# Modelled nanobody replacements against the ribonuclease VapC

The target is the ribonuclease VapC from the Terrabacteria group, in a sequence that may be one domain of the protein. VapC proteins are the toxin halves of bacterial toxin–antitoxin pairs. The binder is a nanobody of 121 residues. Every structure here is modelled, and every verdict on binding rests on computed interface scores, not on laboratory measurement. Numbering runs sequentially along each chain.

Target sequence: MLVLDANVVLPACASDDGFARFSGEPLAAPPLMWSEVMAALHLGLTRRIIDREGAELSLQRLEGCPISTRSPRSLRREAWRIADVLGMGRTYDAEYLALASLLGCRLVTLDGRLRRGADSLGFVIGPEELGR

Starting binder sequence: EVQLVESGGGLVQPGGSLRLSCAASGSTFNKQLMAWYRQAPGKGRELVAGIISPDRLNYADSVKGRFTISRDNAKNTLYLQMNSLRPEDTAVYYCAFLAFEYSKGGVVEYWGQGTLVTVSS

The predicted pose of the binder on its target:
């Protein structure tokens, strides 16, 4: 089981086999992940960073991706607790951390600041650390 | 605060080459969508090239086959290799990053100050 950050899901949706690196693992994310990826794709299209065909393809890959949305009842309280412990001013990153904590699995992220700030939790990794 | 600094612009003859760089400074952030734009005098700003992943690149039709966008994620640096330059490529070139900034409630745009490219005999 792996929890994926939106910054991992977005480039995976933009690649033909971008989720293959996660094969053999059940994938999960909080509901927030979907909203963040959708917002980034649509803004990228508006700014012409992605053409319409590429944006539609990425959206289709997102809709068909092997990620299970998970929102356990304790998610919000755990996110609040983690944000307090780590001194985080906002709880958005803490929702990803909280889900991974509650599921007893690792969080995969490209955010170096998050990885360093949450290093004491012991379950935050980058994609380059998969298979360890 | 993140700042973007472009470099590599200058004066070049038609048919020449330049490599633009855009270095991010100030903080670590997620660089998921990156682009080069340009603005010629009296014109609107237009996309030159965009990158979302190594497999998903977008080029303006006017630069396809001549320009190559790339990035070095370890150095937080975006590149634009410009070959077979033409006078109509003369413009101020800007880099832009769209990043997830959860502390700011979503996707945030960062822009550089621009670097001038002049293609002239």
């Amino acid at each position: 089981m792996l929890v994926l950050d939106a910054n991992v899901v977005l480039p995976a949706c933009a690649s033909d086999d971008g989720f293959a690196r996660f094969s053999g693992e059940p994938l999960a994310a909080p509901p927030l992940m979907w909203s963040e990826v959708m917002a980034a794709l649509h803004l990228g299209l508006t700014r012409r960073i992605i053409d319409r065909e590429g944006a539609e393809l990425s959206l289709q890959r997102l809709e068909g991706c092997p990620i299970s949305t998970r929102s356990p009842r304790s998610l919000r309280r755990e996110a609040w607790r983690i944000a307090d412990v780590l001194g985080m001013g906002r709880t958005y990153d803490a929702e990803y951390l909280a889900l991974a904590s509650l599921l007893g699995c690792r969080l995969v992220t490209l955010d170096g600041r998050l990885r360093r700030g949450a290093d004491s939790l012991g379950f935050v990794i980058g994609p380059e650390e998969l298979g360890r | 605060e993140v700042q973007l600094v472009e470099s590599g612009g200058g004066l070049v003859q038609p048919g020449g080459s330049l490599r633009l760089s855009c270095a991010a400074s100030g903080s670590t952030f997620n660089k998921q969508l990156m682009a080069w734009y340009r603005q010629a005098p009296g014109k609107g700003r237009e996309l030159v090239a965009g990158i979302i992943s190594p497999d998903r690149l977008n080029y303006a039709d006017s630069v396809k086959g001549r320009f190559t966008i790339s990035r070095d994620n370890a150095k937080n640096t975006l590149y634009l290799q410009m070959n077979s330059l033409r006078p109509e490529d003369t413009a101020v070139y800007y880099c832009a990053f769209l990043a997830f900034e959860y502390s700011k409630g979503g996707v945030v745009e960062y822009w550089g100050q621009g670097t001038l490219v002049t293609v002239s005999s």

The target site is mixed in character. Apolar residues (L10, A40, L43, I49, I50) form one part of it, acidic residues (D5, E36, D93) another, and arginines (R47, R48, R90, R113) lie around them. In the starting model, binder residues L33, I52, L98 and F100 cover the apolar part, Y102 meets the acidic part, and E109 forms a salt bridge with target R47. Each candidate below alters the parent, meaning the best-ranked design so far.

## 1. Y102R

The replacement is Y102R, in CDR3. It is predicted to be strongly advantageous, and the candidate becomes the parent. Y102 hydrogen-bonds to target D5 and packs against E36, Y92 and D93. R102 keeps that packing, adds Y96, and forms salt bridges with D5, E36 and D93. The likely reason is charge: a positive side chain suits three neighbouring acids better than a neutral one.

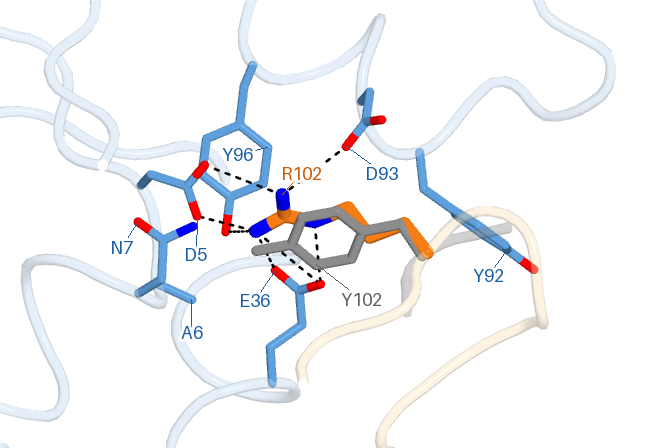
Y102R in close-up, with the old side chain gray, the new one orange and target residues D5, A6, N7, E36, Y92, D93 and Y96 blue. Here and below, any dashes link polar atoms that lie close in one sampled model; only those that persist from model to model count as bonds in the text.

## 2. T28I, L98I and K104R

This candidate combines T28I in CDR1 with L98I and K104R in CDR3. The set is tolerated in silico, with no real change in rank, and the parent stays. Position 28 has no steady target contact before or after. I98 packs on target L43 and I49 just as L98 does, and residue 104 makes only slight contact with R90 in either form. The level result probably reflects how conservative the changes at 98 and 104 are: apolar for apolar, basic for basic.

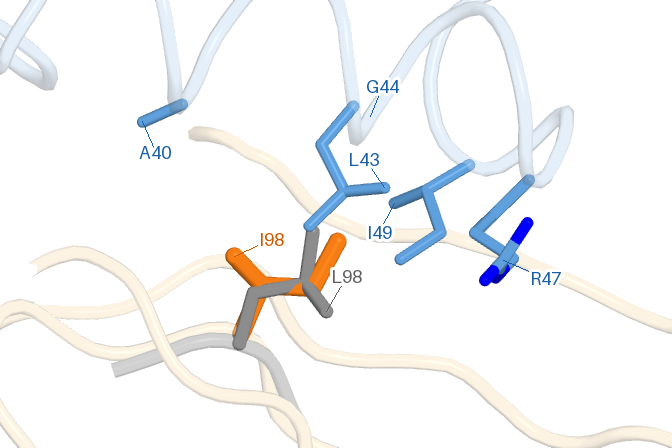
L98I in close-up, with target residues A40, L43, G44, R47 and I49.

## 3. F29R

F29R is a single replacement in CDR1. By the model it is about as likely to bind as the parent, which is retained. F29 has no lasting contact with the target, and R29 only grazes L110. With so little interface at stake, a neutral outcome is unsurprising.

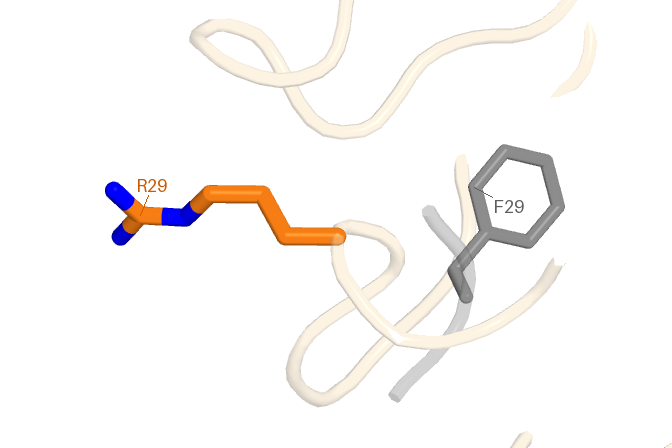
F29R in close-up, with the old binder laid onto the new pose and no target residue close enough to be drawn.

## 4. G50F and L98F

Two phenylalanines enter together: G50F in CDR2 and L98F in CDR3. The candidate ranks far worse, so the parent is kept. F50 gains packing on target I50, but F98 holds I49 while giving up L43. The whole pose shifts. L33 loses A40, A35 loses I49, and Y37 loses its hydrogen bond to the backbone of R47. Added bulk is a plausible cause, though the pair cannot show which phenylalanine matters more.

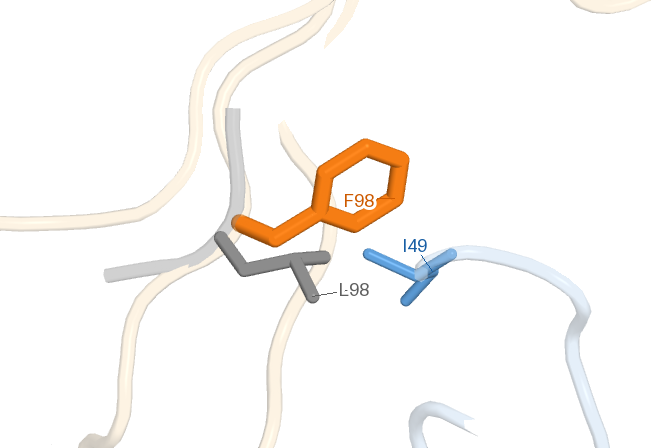
L98F in close-up, with the old binder laid onto the new pose and target residue I49 drawn.

## 5. F100L, R102M and G105R

All three replacements, F100L, R102M and G105R, lie in CDR3. Together they are predicted to be severely damaging, and the parent remains. L100 packs on the same target residues as F100 (A6, N7, L10, E36 and A40). R105 gains a hydrogen bond and packing with Y92. M102, however, keeps only packing on E36, D93 and Y96, without any salt bridge. Loss of positive charge beside the acids probably contributes, but the three changes are not separated.

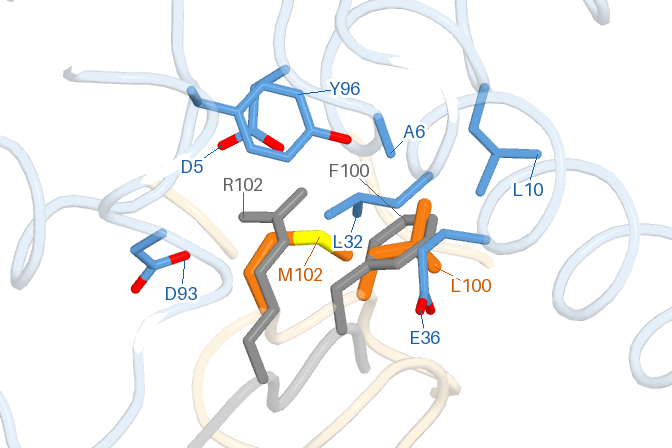
R102M and F100L in close-up, with target residues D5, A6, L10, L32, E36, D93 and Y96.

## 6. L33W

L33W changes one CDR1 residue. It underperforms the parent by a wide margin in silico and is not carried forward. W33 actually touches more of the target than L33 does, keeping L10, A40 and I49 and adding G44 and I50. Nearby, I52 loses L10 and A14, and S53 loses its hydrogen bond to the backbone of A14. The larger tryptophan may be displacing these CDR2 contacts.

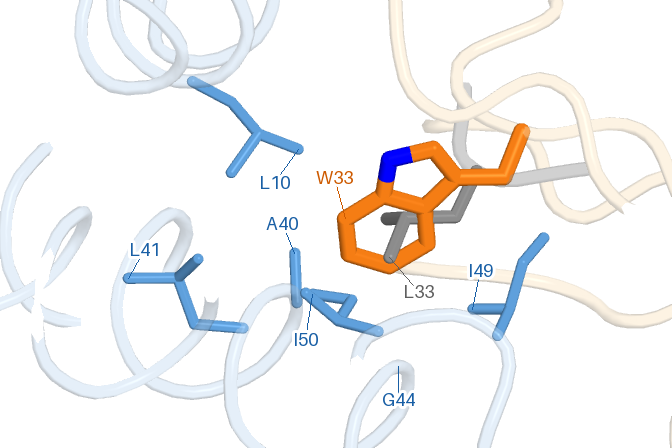
L33W in close-up, with target residues L10, A40, L41, G44, I49 and I50.

## 7. I52E and R102V

Here I52E in CDR2 is paired with R102V in CDR3. The pair is expected to reduce affinity greatly, and the parent stands. In the parent, I52 packs on target L10, A14 and I50, while R102 bridges D5, E36 and D93. The model does not place the new complex reliably, so no new contacts can be read from it. An acid where apolar residues meet, and an apolar residue among acids, both look like chemical mismatches. Their shares stay unknown.

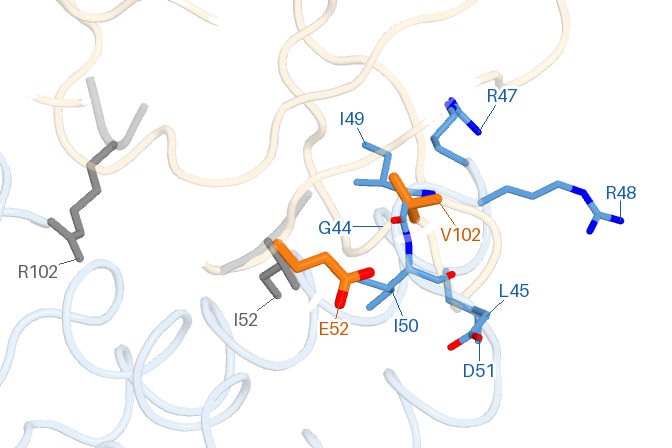
R102V and I52E in close-up, with the variant laid onto the earlier design's pose and target residues G44, L45, R47, R48, I49, I50 and D51.

## 8. S27D and N58E

S27D in CDR1 and N58E in CDR2 each introduce an acid. The candidate ranks worse than the parent, which is retained. D27 gains a hydrogen bond to the backbone of target R113 but sits near D111. E58 lies close to D51 and loses N58's hydrogen bond to the backbone of R48 and its packing on I50. L33 and I52 lose apolar contacts too. Repulsion between like charges is a reasonable explanation, shared between the two sites.

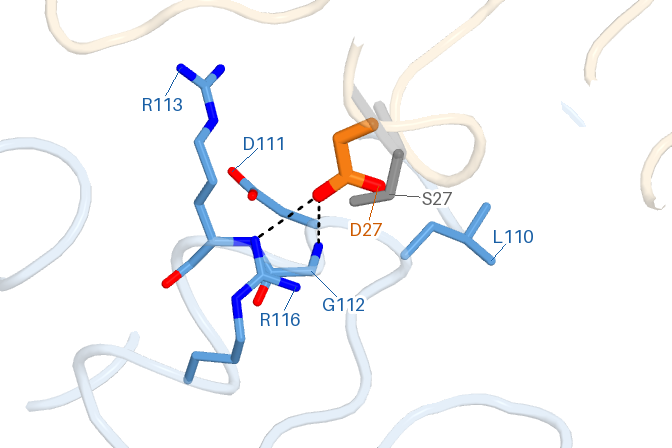
S27D in close-up, with target residues L110, D111, G112, R113 and R116.

## 9. D55Y and G105K

The replacements are D55Y in CDR2 and G105K in CDR3. This candidate is less likely to bind, by the model, and the parent stays in place. Y55 gains packing on target P11 and S15, whereas K105 has no steady contact. Meanwhile S53 loses both its packing on A14 and its hydrogen bond to that residue's backbone, and N58 leaves I50. The bulk of Y55 may disturb its neighbour S53, so the new packing comes at a price.

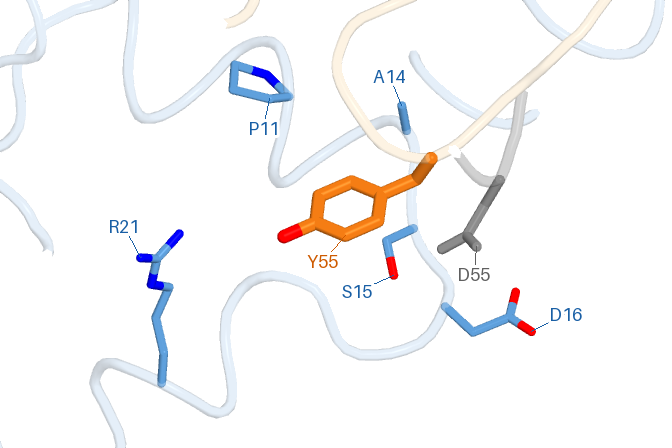
D55Y in close-up, with target residues P11, A14, S15, D16 and R21.

## 10. L33M, F100W and G105P

L33M in CDR1 joins F100W and G105P in CDR3. The combination is predicted to be heavily damaging, leaving the parent unchanged. W100 packs on the same five target residues as F100. M33 exchanges L10 for G44, and P105 loses the slight contacts G105 has with R90 and Y92. These modest differences do not account for so large a drop, and no single replacement can be blamed.

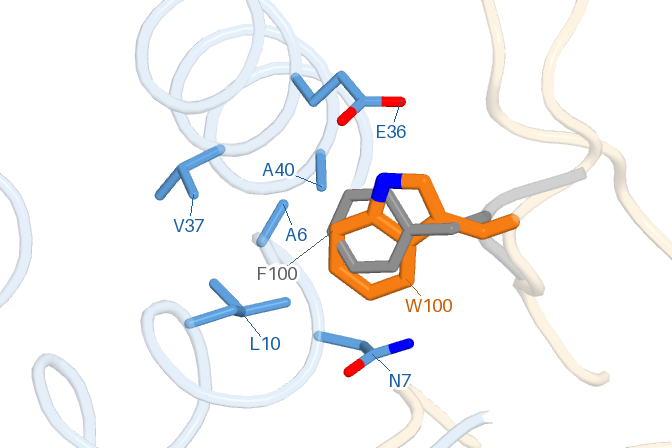
F100W in close-up, with target residues A6, N7, L10, E36, V37 and A40.

## 11. S27F and L98I

S27F in CDR1 accompanies L98I in CDR3. The two are tolerated, ranking level with the parent, which is kept. Residue 27 lies at the edge of the site, and its faint contact merely moves from target R113 to R116. I98 again packs on L43 and I49. Exchanging one apolar side chain for another of equal size probably costs little here.

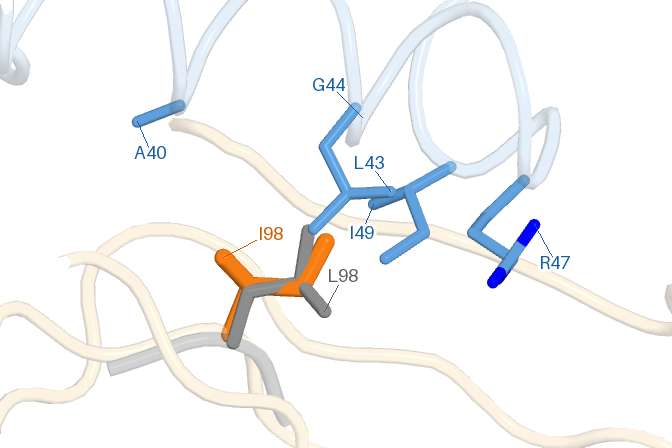
L98I in close-up, with target residues A40, L43, G44, R47 and I49.

## 12. S103D

S103D is a lone CDR3 replacement. It neither outperforms nor underperforms the parent in silico, and the parent holds. The backbone of residue 103 hydrogen-bonds to target R90 before and after. D103 adds packing on R90 but also comes close to D93. Attraction to the arginine and repulsion from the aspartate may roughly cancel.

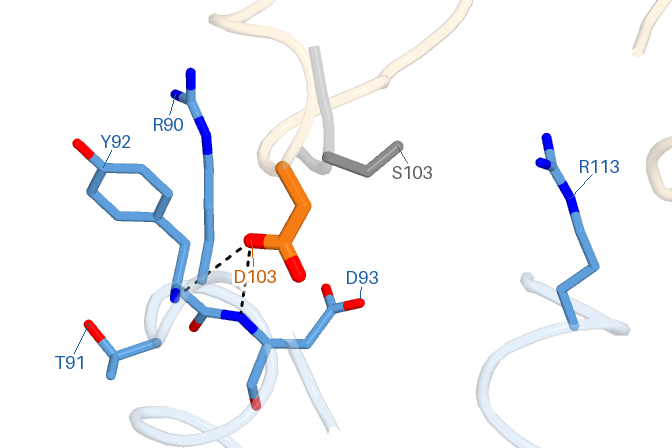
S103D in close-up, with target residues R90, T91, Y92, D93 and R113.

## 13. S103G and K104R

Two neighbours in CDR3 change, S103G and K104R. The candidate ranks worse, and the parent is not replaced. G103 keeps the backbone hydrogen bond to target R90, while R104 loses K104's slight touch on the same residue. V107 even gains packing on L43. The contacts offer no clear explanation for the decline.

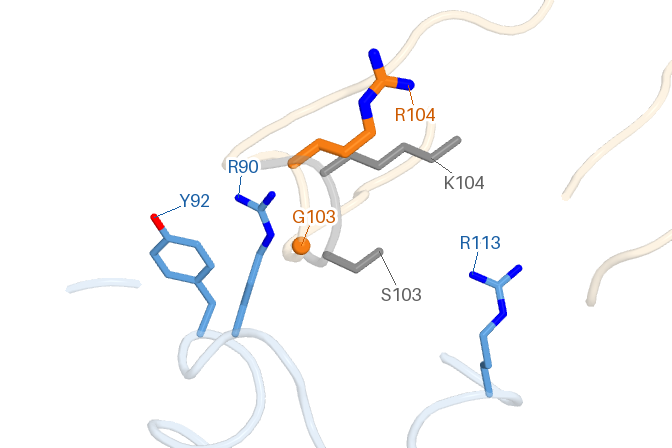
S103G and K104R in close-up, with target residues R90, Y92 and R113.

## 14. F100I and S103D

F100I is combined with S103D, both in CDR3. The pair outperforms the parent in silico and becomes the new parent. I100 keeps packing on target A6, E36 and A40 but gives up N7 and L10. D103 retains the backbone hydrogen bond to R90, and V107 gains A39 and L43. S103D alone is neutral, so F100I probably contributes, though the two may act together. I100 remains apolar, which suits A6 and A40, but the contacts do not show why it should surpass phenylalanine.

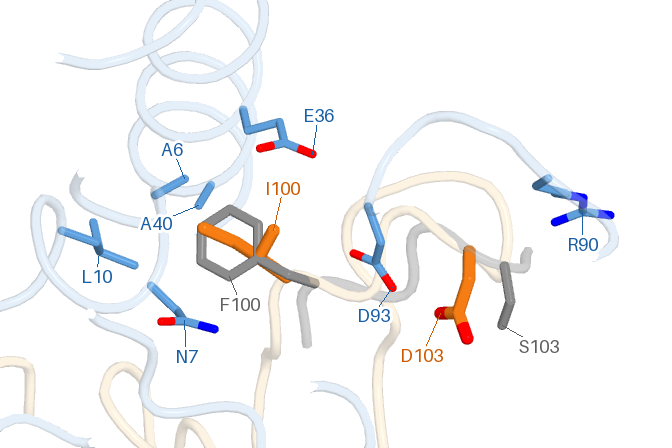
F100I and S103D in close-up, with target residues A6, N7, L10, E36, A40, R90 and D93.

## 15. F29R, R56N and V108Q

This candidate carries F29R in CDR1, R56N in CDR2 and V108Q in CDR3. It is expected to enhance affinity and takes over as the parent. R56 only packs on target G54. N56 keeps that packing and adds hydrogen bonds to the backbone of G54 and to S58. R29 scarcely meets L110, and Q108 has no steady contact. Elsewhere, N30 gains a hydrogen bond to N7, and I52 regains L10. The small, polar asparagine plausibly helps, but the gain belongs to the set.

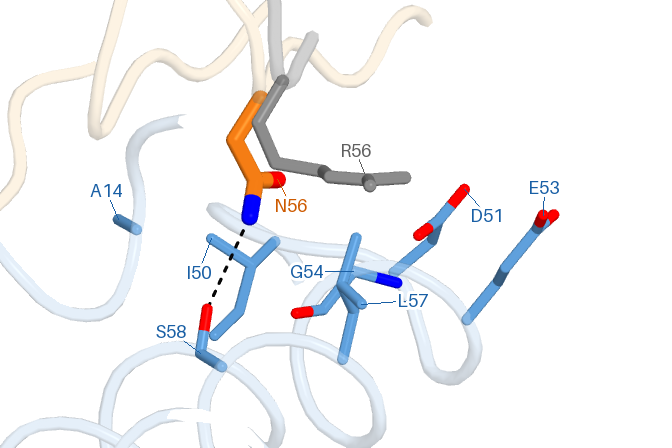
R56N in close-up, with target residues A14, I50, D51, E53, G54, L57 and S58.

## 16. Q32V, S53T and L98I

The replacements are Q32V in CDR1, S53T in CDR2 and L98I in CDR3. The set is predicted to be neutral, so the parent continues. V32 still packs on target N7 and L10, I98 on L43 and I49. T53 keeps its hydrogen bond to the backbone of A14 and adds packing on P11. R29 now forms salt bridges with D93 and D111, but N56 loses its packing on G54 and V107 loses L43. These gains and losses may offset one another.

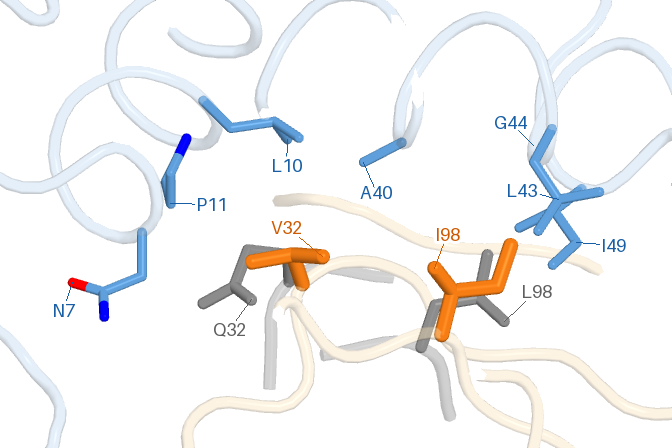
L98I and Q32V in close-up, with target residues N7, L10, P11, A40, L43, G44 and I49.

## 17. A35F, I100S and D103L

A35F in CDR1 comes with I100S and D103L in CDR3. The candidate ranks far worse, and the parent is retained. F35 still packs on target I49. S100 gains a hydrogen bond to E36 but loses all of I100's packing. L103 loses the side-chain hydrogen bonds to the backbone of Y92 and D93. Y37 also loses its bond to the backbone of R47. Putting polar serine in an apolar contact is one likely cause among three changes.

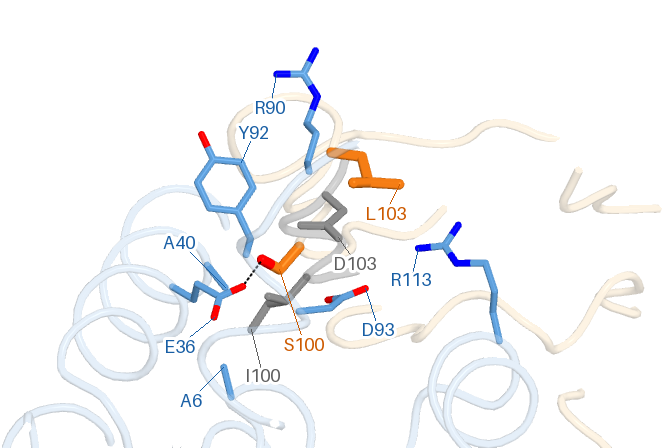
D103L and I100S in close-up, with target residues A6, E36, A40, R90, Y92, D93 and R113.

## The final design

The best-ranked design is the parent set by candidate 15. It carries Y102R, F100I, S103D, F29R, R56N and V108Q, and is predicted to be far better than the starting binder.

Final binder sequence: EVQLVESGGGLVQPGGSLRLSCAASGSTRNKQLMAWYRQAPGKGRELVAGIISPDNLNYADSVKGRFTISRDNAKNTLYLQMNSLRPEDTAVYYCAFLAIERDKGGVQEYWGQGTLVTVSS

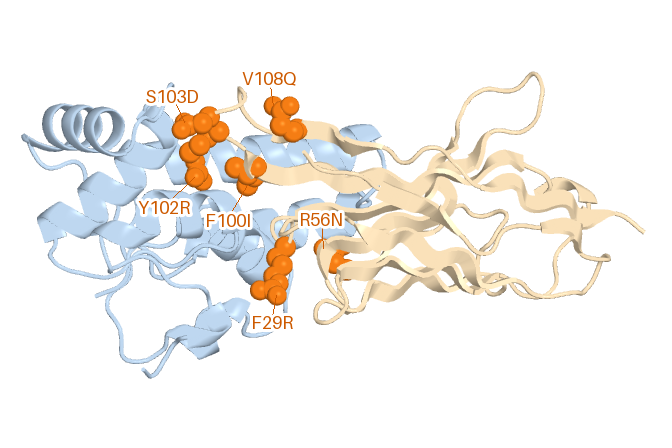
The whole final complex, with the target pale blue, the binder pale orange and the side chains that differ from the start shown as orange spheres.

## What this target wants from a binder

The predictions favor a positive side chain at binder position 102, facing target D5, E36 and D93. Arginine there gives the clearest single gain, and both candidates that replace it with an apolar residue fall sharply, though always alongside other changes.

Around the apolar part of the target, they favor apolar side chains of moderate size. Leucine suits position 33, where tryptophan alone is strongly unfavorable. Leucine and isoleucine look interchangeable at 98. Isoleucine does well at 100 when paired with D103; leucine, tryptophan and serine there appear only in losing combinations. I52 and A35 are also best kept, on similarly shared evidence.

At the polar edges, asparagine looks suitable at 56 and 58, and serine or threonine at 53. Aspartate at 103 is neutral alone and part of a favorable pair. The contacts of Y37 and E109 with R47 are worth preserving, although neither residue is itself varied.

The predictions advise against acids near D51 or D111, bulk that disturbs neighbouring contacts, and changes at G105, which occur only in losing sets. They also warn against counting contacts: W33 touches more of the target than leucine does, yet ranks far worse.